# Substitutions in a nanobody against an archaeal DNA lyase

The nanobody covers a mostly helical surface of an archaeal DNA lyase, where leucines and a tyrosine lie among charged side chains. All structures and binding effects here are predictions from a model, plausible at best and not measured.

Target: MSVDSLRCSEVVDTIKRRLREFERLGKYGKTTFDFRPFLDLKIKATIETELAFCISTANSSALSGLKFQKYLEDLSLNELSVGELERLLRKARVRFASRKAEYIKVAIDKFEIVERALKLDDFGARRELLKLKGLGMKESSHFLRNIGRKNLAIVDRHVLRWLDRRGYNFRLPRDYTKAEDVLRRIAKEKSLTLSELDLMIWFEMTRKISK

Starting nanobody: EVQLVESGGGLVQPGGSLRLSCAASGRTSILDVMAWFRQAPGQEREFVAGIILDIDVILYADSVRGRFTNSRDNSKNTLYLQMNSLRAEDTAVYYCAAPLPKMFYSIKNLEDYNYWGQGTLVTVSS

Modelled complex:
């Protein structure tokens, strides 16, 4: 099935569904992400496995992260050893598997940092998550958006390229908040949240709606 | 094609132990996962234990965790299920299963499995 055959209304409906899935994860601690029609895939996620997913995406493809998270769906993440995590990451073809396995293990072992962050506003939560190795500005913003936060930008290579086409030449990590401020202004002009804008930019740049 | 044959079932008293074997033959190089399911009379088949073969990541159902141990012999394409501290509710026909290769699958989901053995009966009776 070709994504090029999708109607505009189907894209909008898919974005709305994804946003509701993010809200459910934040409210109930669990959700099912439905990636159709782009992938024949559903993933049951918890806050913990979503955090592991976001760490896995650093300098790696979204598809590899989804394969990794699909394995985690059936596993007890807190009971996996660093060695088991590394092997799962490598099997999913996630880059830098050894370091990411360590980062994920530490993040799960120190999960009270995440619990504390979730009691804060968007900026405070992001600041708290930066205390965890493997969670930079992009990964922290990504995780928070995926649990329903709406006022953070996920500045990855696709978003940077989209900005570059519009005359903004930002360098990361130096310019993260500058890029985010520009995206926030653009979102306001279009009457969108940053979460909505991100999914629309991703579709424009990749013809996919991921998470 | 792949053939799976279970063995090692039998009658055992509560608290006892059994070791099940599942021998895989045929085109076993395509196998990514092997798992044990069980079916008690009048019940649906349920997941017991599984292993992701190339990386030796092992899973257990909550009801058997700590009592059952999954292992394998790479040279013989054989999966073992060591069952300790057996209880009456462990009475079931035990099946070895494997899915067809695909990009995404759920290890615990019965519907993702394509190859099945004929089963071996385990009876735990006082």
């Amino acid at each position: 099935m070709s994504v090029d055959s999708l109607r505009c209304s189907e894209v909008v409906d898919t974005i709305k569904r994804r946003l509701r899935e993010f809200e459910r994860l934040g409210k109930y601690g669990k959700t099912t992400f439905d990636f159709r029609p782009f992938l024949d895939l559903k993933i049951k996620a918890t806050i913990e496995t979503e955090l592991a997913f976001c760490i896995s995406t650093a300098n790696s493809s979204a598809l590899s992260g989804l394969k990794f998270q699909k394995y985690l769906e059936d596993l007890s993440l807190n009971e996996l050893s660093v060695g088991e995590l590394e092997r799962l990451l490598r099997k999913a073809r996630v880059r830098f598997a050894s370091r990411k396995a360590e980062y994920i293990k530490v993040a799960i072992d120190k999960f009270e940092i995440v619990e504390r962050a979730l009691k804060l506003d968007d900026f405070g939560a992001r600041r708290e998550l930066l205390k965890l190795k493997g969670l930079g500005m992009k990964e922290s913003s990504h995780f928070l958006r995926n649990i329903g936060r709406k006022n953070l930008a996920i500045v990855d290579r696709h978003v940077l390229r989209w900005l570059d086409r519009r005359g903004y030449n930002f360098r990361l990590p130096r310019d993260y908040t500058k890029a985010e401020d520009v995206l926030r202004r653009i979102a306001k002009e279009k009457s969108l949240t940053l979460s909505e804008l991100d999914l629309m930019i991703w579709f424009e740049m990749t013809r996919k709606i991921s998470k | 094609e792949v053939q799976l044959v279970e063995s090692g079932g039998g009658l055992v008293q509560p608290g006892g132990s059994l070791r099940l074997s599942c021998a895989a033959s045929g085109r076993t190089s395509i196998l990514d996962v092997m798992a044990w399911f069980r079916q008690a009379p009048g019940q649906e088949r349920e997941f017991v234990a599984g292993i992701i073969l190339d990386i030796d990541v092992i899973l257990y159902a909550d009801s058997v965790r700590g009592r059952f141990t999954n292992s394998r012999d790479n040279s013989k394409n054989t999966l073992y299920l060591q069952m300790n501290s057996l209880r009456a509710e462990d009475t079931a026909v035990y099946y070895c299963a494997a899915p067809l290769p695909k990009m995404f699958y759920s290890i615990k989901n019965l519907e993702d499995y394509n190859y099945w053995g004929q089963g071996t009966l385990v009876t735990v009776s006082s």

Numbering is sequential along each chain, without an antibody scheme. Each design modifies the incumbent, the best so far, and is compared with it.

## Design 1: Phe104Leu

Can leucine replace this CDR3 phenylalanine?

Prediction: The modelled interface deteriorates sharply. Phe104 lies against the target's Leu41, Leu63, Leu66, Lys67 and Lys70, whereas the variant cannot be placed reliably. Leucine is probably too small to span these leucines and lysine stems.

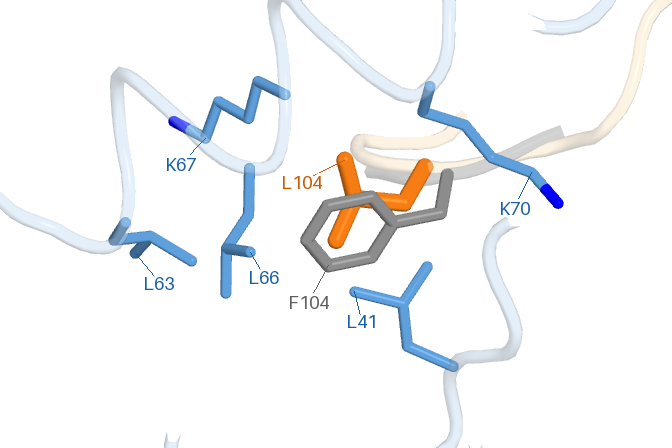
Phe104Leu near target Leu41, Leu63, Leu66, Lys67 and Lys70, with the old side chain gray, the new one orange and target residues blue. In every panel, a dashed line is a polar contact in that particular model; some don't hold up in repeat predictions, and the text doesn't count them.

## Design 2: Asp32Pro

What does proline do here in CDR1?

Prediction: It is computed to be unfavorable. Asp32 forms a salt bridge with target Lys91, while the uncharged proline finds no lasting partner.

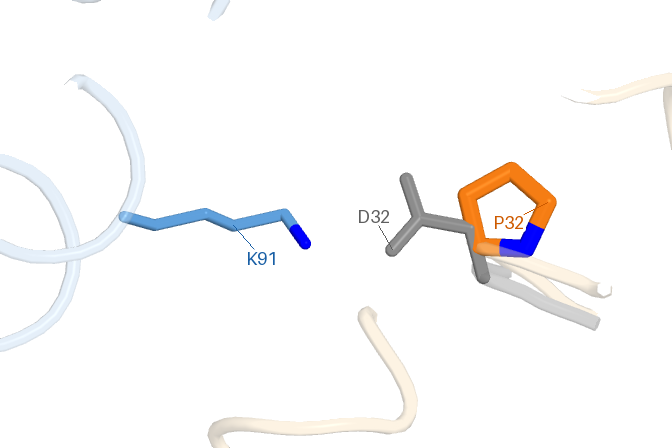
Asp32Pro beside target Lys91.

## Design 3: Asp32Asn

What about asparagine, nearly aspartate's shape?

Prediction: It is predicted to destabilize the complex severely. The binding arrangement becomes uncertain. Both replacements suggest that target Lys91 needs the negative charge, though the contacts do not explain why asparagine fares worse.

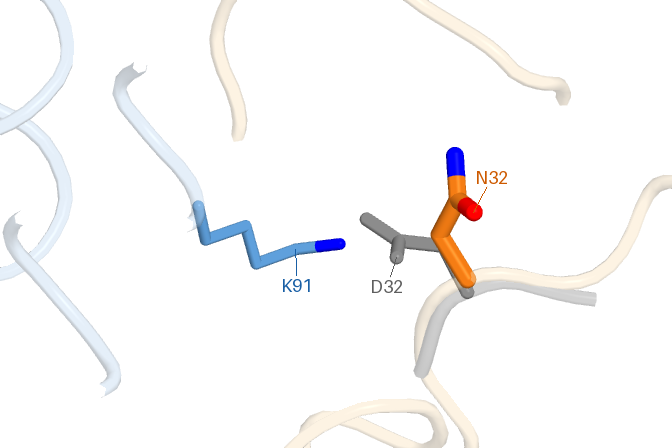
Asp32Asn beside target Lys91.

## Design 4: Leu59Trp/Phe104Asp

How do more bulk in CDR2 and an acid in CDR3 combine?

Prediction: The pair is computed to be highly unfavorable. Leu59 rests against target Asp74 and Leu75, and Phe104 covers the leucine patch; the variant has no dependable placement. Aspartate seems ill suited to that greasy patch, but tryptophan may contribute too.

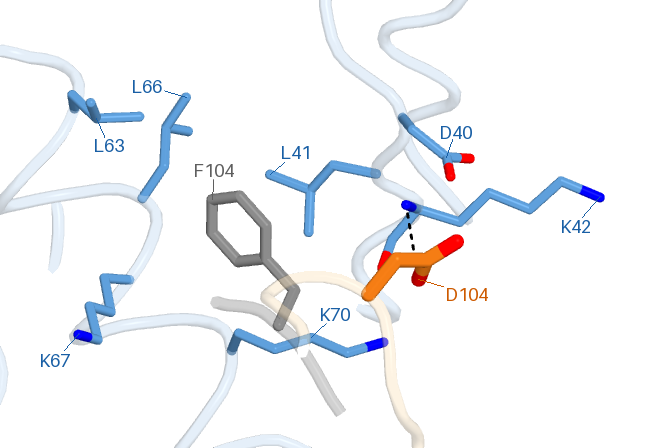
Phe104Asp with target Leu41, Leu63, Leu66, Lys67 and Lys70.

## Design 5: Ile55His/Leu59Pro

Can CDR2 take histidine and proline together?

Prediction: The modelled interface deteriorates greatly. Ile55 nestles against target Arg87, Leu88 and Lys91, its backbone hydrogen-bonding to Arg87. No trustworthy structure emerges. Histidine may be too polar, or proline may distort the backbone.

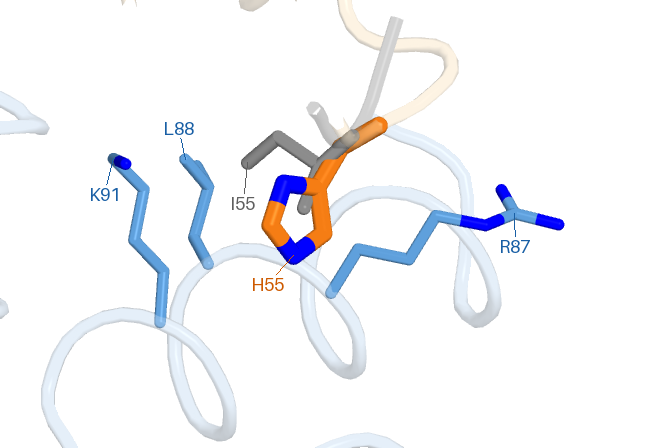
Ile55His with target Arg87, Leu88 and Lys91.

## Design 6: Ser106Asp

What if this CDR3 serine becomes an acid?

Prediction: This is predicted to destabilize the complex strongly. Ser106 hydrogen-bonds to target Asp74, and without it the docking is unresolved. A carboxylate replacing the hydroxyl would probably repel Asp74.

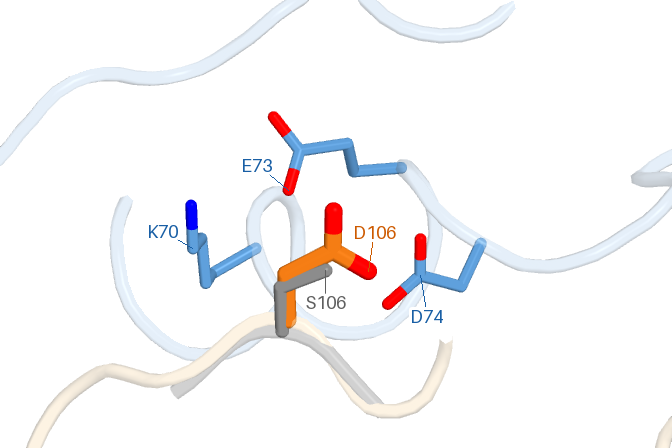
Ser106Asp, overlaid on the incumbent's pose, near target Lys70, Glu73 and Asp74.

## Design 7: Ile107Arg

Would a positive charge suit the next position?

Prediction: Arginine is computed to be very unfavorable. Ile107 touches target Asp74 and hydrogen-bonds to it through the backbone. The variant's placement is uncertain; perhaps a long, charged side chain cannot fit, even near an acid.

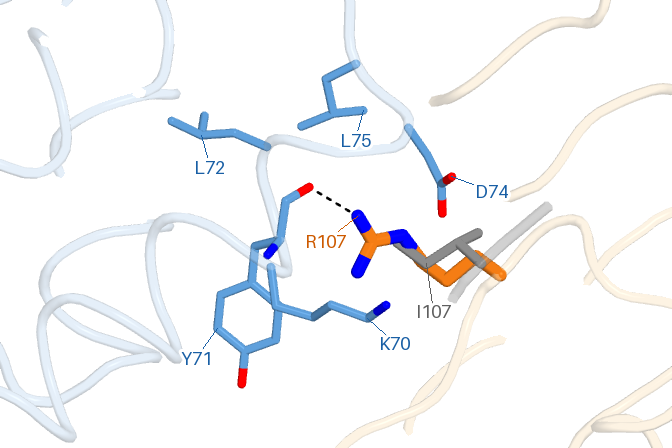
Ile107Arg near target Tyr71, Asp74 and Leu75.

## Design 8: Met103Arg

How does arginine fare earlier in CDR3?

Prediction: The modelled interface improves, and this becomes the incumbent. Met103 lies against target Leu63, while Arg103 only grazes Leu63 and Lys67. Binder Val57 trades target Leu75 for Arg87, Leu59 leaves Asp74, and Phe104 leaves Lys70. Binder Arg65 settles against target Glu79, which binder Asp62, a like charge, also approaches. These mixed shifts do not explain the gain.

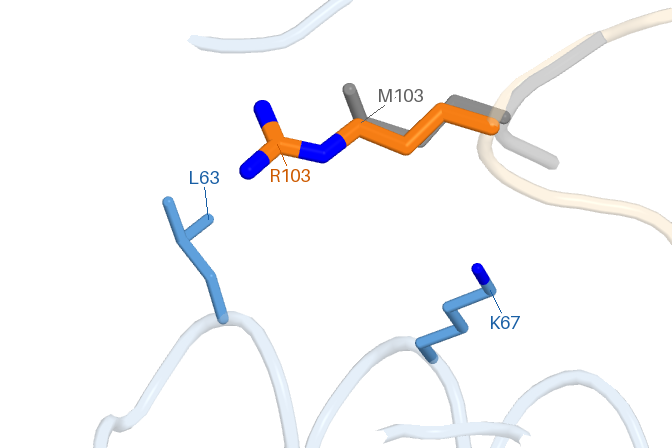
Met103Arg with target Leu63 and Lys67.

## Design 9: Asp54Asn/Leu59Val/Tyr105Ala

What follows from neutralizing one side chain and shortening two?

Prediction: The trio is predicted to destabilize the complex heavily. In the incumbent, Asp54 forms a salt bridge with target Lys91, Leu59 meets Leu75, and Tyr105 meets Tyr71. The variant has no reliable pose, and lost charge or lost packing could be responsible.

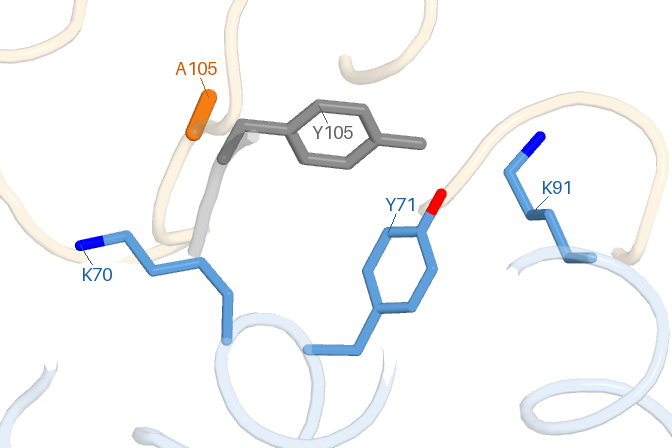
Tyr105Ala near target Lys70, Tyr71 and Lys91.

## Design 10: Val57Ile

Does one extra carbon in CDR2 matter?

Prediction: The modelled interface is about as good, so the incumbent stays. Valine touches target Glu84 and Arg87; isoleucine touches Leu75, Glu84 and Leu88. Binder Ser106 shifts from target Glu73 to a hydrogen bond with Asp74. The added leucine contacts bring no net gain.

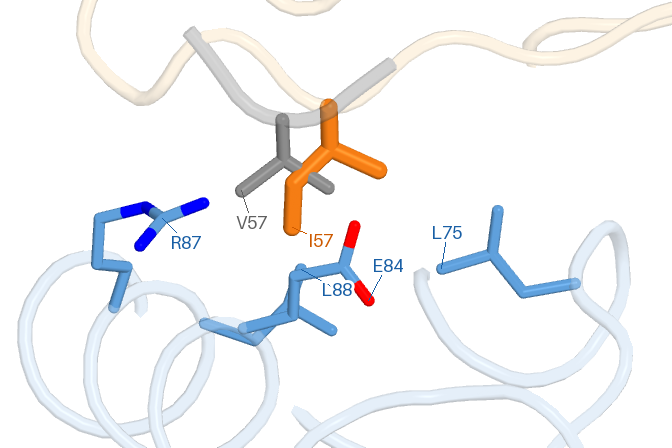
Val57Ile with target Leu75, Glu84, Arg87 and Leu88.

## Design 11: Ile55Met/Lys108His

How do methionine in CDR2 and histidine in CDR3 fare?

Prediction: Together they are computed to be strongly unfavorable. Ile55 sits by target Leu88, while Lys108 touches Asp74 and Leu75 and forms a salt bridge with Glu79. The new arrangement is uncertain. Histidine is shorter and mostly neutral, methionine is more flexible, and either change could hurt.

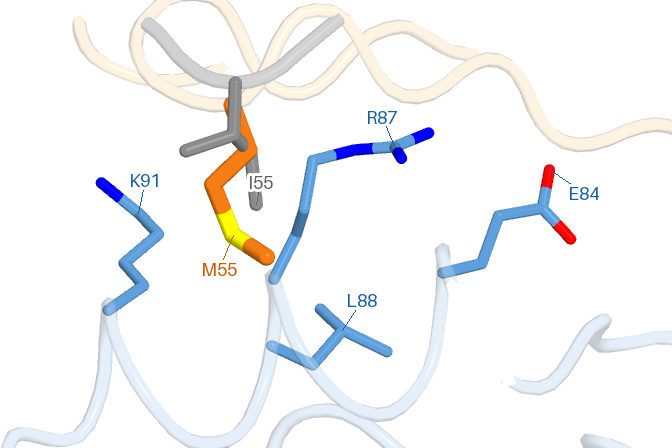
Ile55Met, overlaid on the incumbent's pose, with target Arg87, Leu88 and Lys91.

## Design 12: Leu59Ile/Tyr105Met/Ile107Gly

What if two side chains change shape and another disappears?

Prediction: The modelled interface deteriorates drastically. Leu59 contacts target Leu75, and Tyr105 and Ile107 both contact Tyr71. The variant cannot be positioned with confidence, possibly because Tyr71 loses its cover or glycine loosens CDR3.

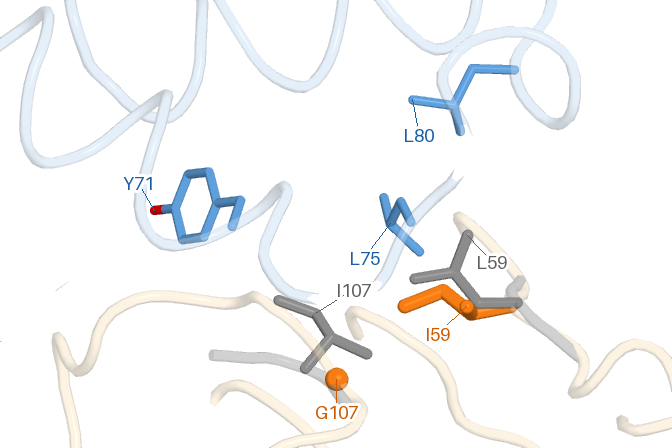
Leu59Ile and Ile107Gly, overlaid on the incumbent's pose, near target Tyr71, Leu75 and Leu80.

## Design 13: Pro99Leu/Arg103Met

What happens when methionine returns and a CDR3 proline becomes leucine?

Prediction: The pair is predicted to stabilize the complex and becomes the incumbent. Neither residue at 99 touches the target consistently, and Met103 only brushes target Lys67. Binder Phe104 regains target Lys70, while Ile107 leaves Tyr71. Only Leu99 now differs from the start, so it seems to help, perhaps by reshaping the loop.

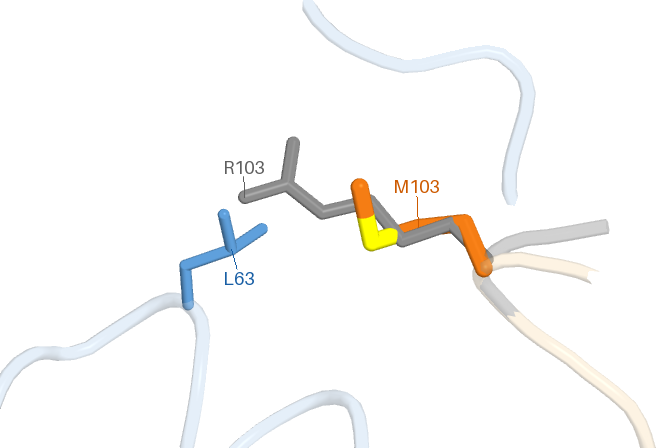
Arg103Met beside target Leu63.

## Design 14: Asp32Val/Ile55Ser/Leu59Ile

How does this combination across CDR1 and CDR2 do?

Prediction: It is computed to be markedly unfavorable. Val32 loses the salt bridge to target Lys91. Ser55 keeps the backbone hydrogen bond to target Arg87 but leaves Leu88 and Lys91, while Ile59 still meets Leu75. The losses around Lys91 are a likely cause, though no substitution is isolated.

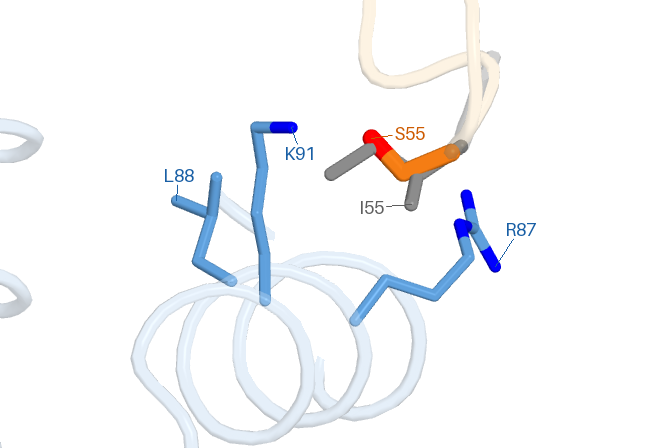
Ile55Ser with target Arg87, Leu88 and Lys91.

## Design 15: Met103Leu

Can leucine stand in for methionine?

Prediction: It is computed to be roughly neutral, leaving the incumbent in place. Both side chains merely skim target Lys67, which may explain the tolerance.

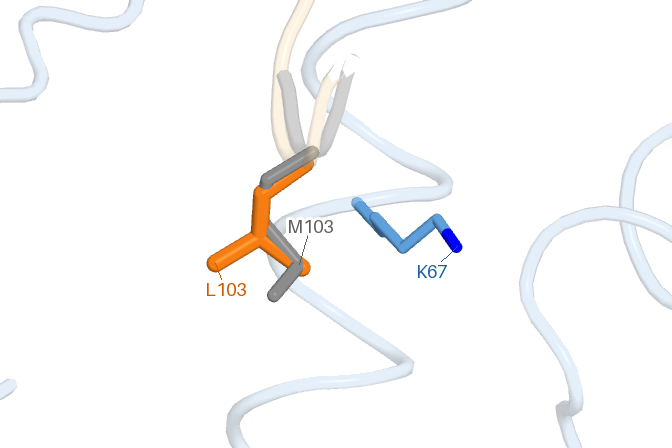
Met103Leu beside target Lys67.

## Design 16: Asp56Ser/Phe104Tyr/Tyr105Phe

What if the aromatics swap while a CDR2 acid becomes serine?

Prediction: The modelled interface deteriorates badly. Tyr104 keeps target Leu41, Leu66 and Lys67 but loses Leu63 and Lys70. Phe105 keeps target Tyr71 and adds Lys91, and position 56 still grazes Arg87. The hydroxyl at 104 may suit the leucine patch poorly, but the other substitutions could share the blame.

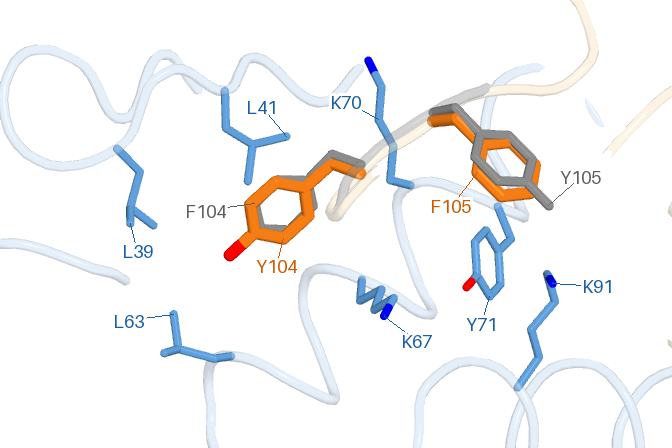
Phe104Tyr and Tyr105Phe with target Leu41, Leu63, Lys67, Lys70, Tyr71 and Lys91.

## Design 17: Asp56Asn/Val57Ile/Leu59Thr

How do these neighboring CDR2 substitutions combine?

Prediction: They are predicted to stabilize the complex, giving a new incumbent. Asn56 still brushes target Arg87, and Ile57 reaches Leu75 and Leu88. Thr59 keeps target Leu75 and adds a hydrogen bond to the Asp74 backbone, which leucine's side chain cannot make. Binder Lys102 and Met103 gain backbone hydrogen bonds to target Lys67. Val57Ile alone was neutral earlier, so threonine's bond is a plausible but unisolated contributor.

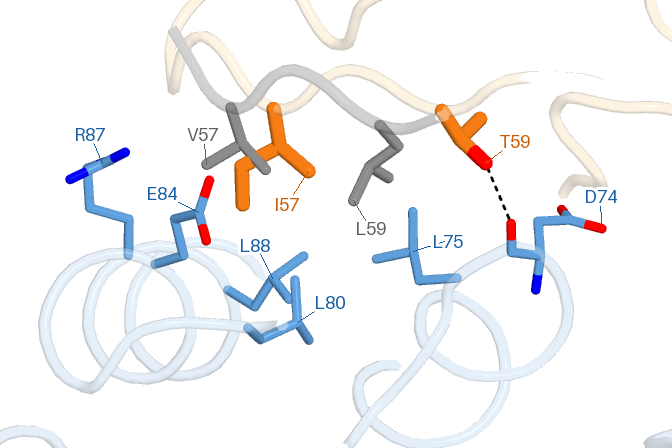
Val57Ile and Leu59Thr with target Asp74, Leu75, Glu84, Arg87 and Leu88.

## What the predictions favor

The best design overall is Design 17, carrying Asp56Asn/Val57Ile/Leu59Thr/Pro99Leu. Its interface is confidently modelled and computed to be far more favorable than the starting one.

Final nanobody: EVQLVESGGGLVQPGGSLRLSCAASGRTSILDVMAWFRQAPGQEREFVAGIILDINIITYADSVRGRFTNSRDNSKNTLYLQMNSLRAEDTAVYYCAALLPKMFYSIKNLEDYNYWGQGTLVTVSS

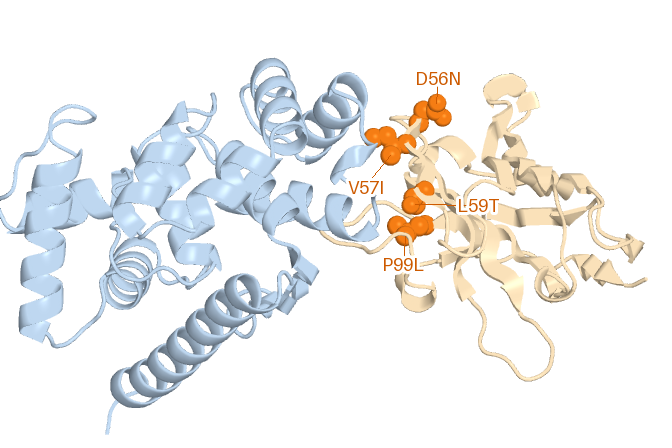
The final complex, with the target pale blue, the binder pale orange and side chains that differ from the start as orange spheres.

The predictions favor phenylalanine at binder position 104, covering the target's Leu39, Leu41, Leu63 and Leu66, and aspartate at 32, facing target Lys91. Near target Asp74, they favor the small hydrogen-bond donor Ser106 and the hydrophobic Ile107.

Evidence from combined substitutions is less direct. It supports keeping binder Asp54 by target Lys91, Ile55 by Leu88, Tyr105 by Tyr71 and Lys108 by Asp74, and pairing Ile57 with Thr59 around target Leu75. Leucine at binder position 99 appears to help indirectly, while 103 tolerates methionine, leucine or arginine.

The changes to avoid in the binder are shrinking Phe104 or making it polar, neutralizing Asp32, and putting an acid at 106 or arginine at 107.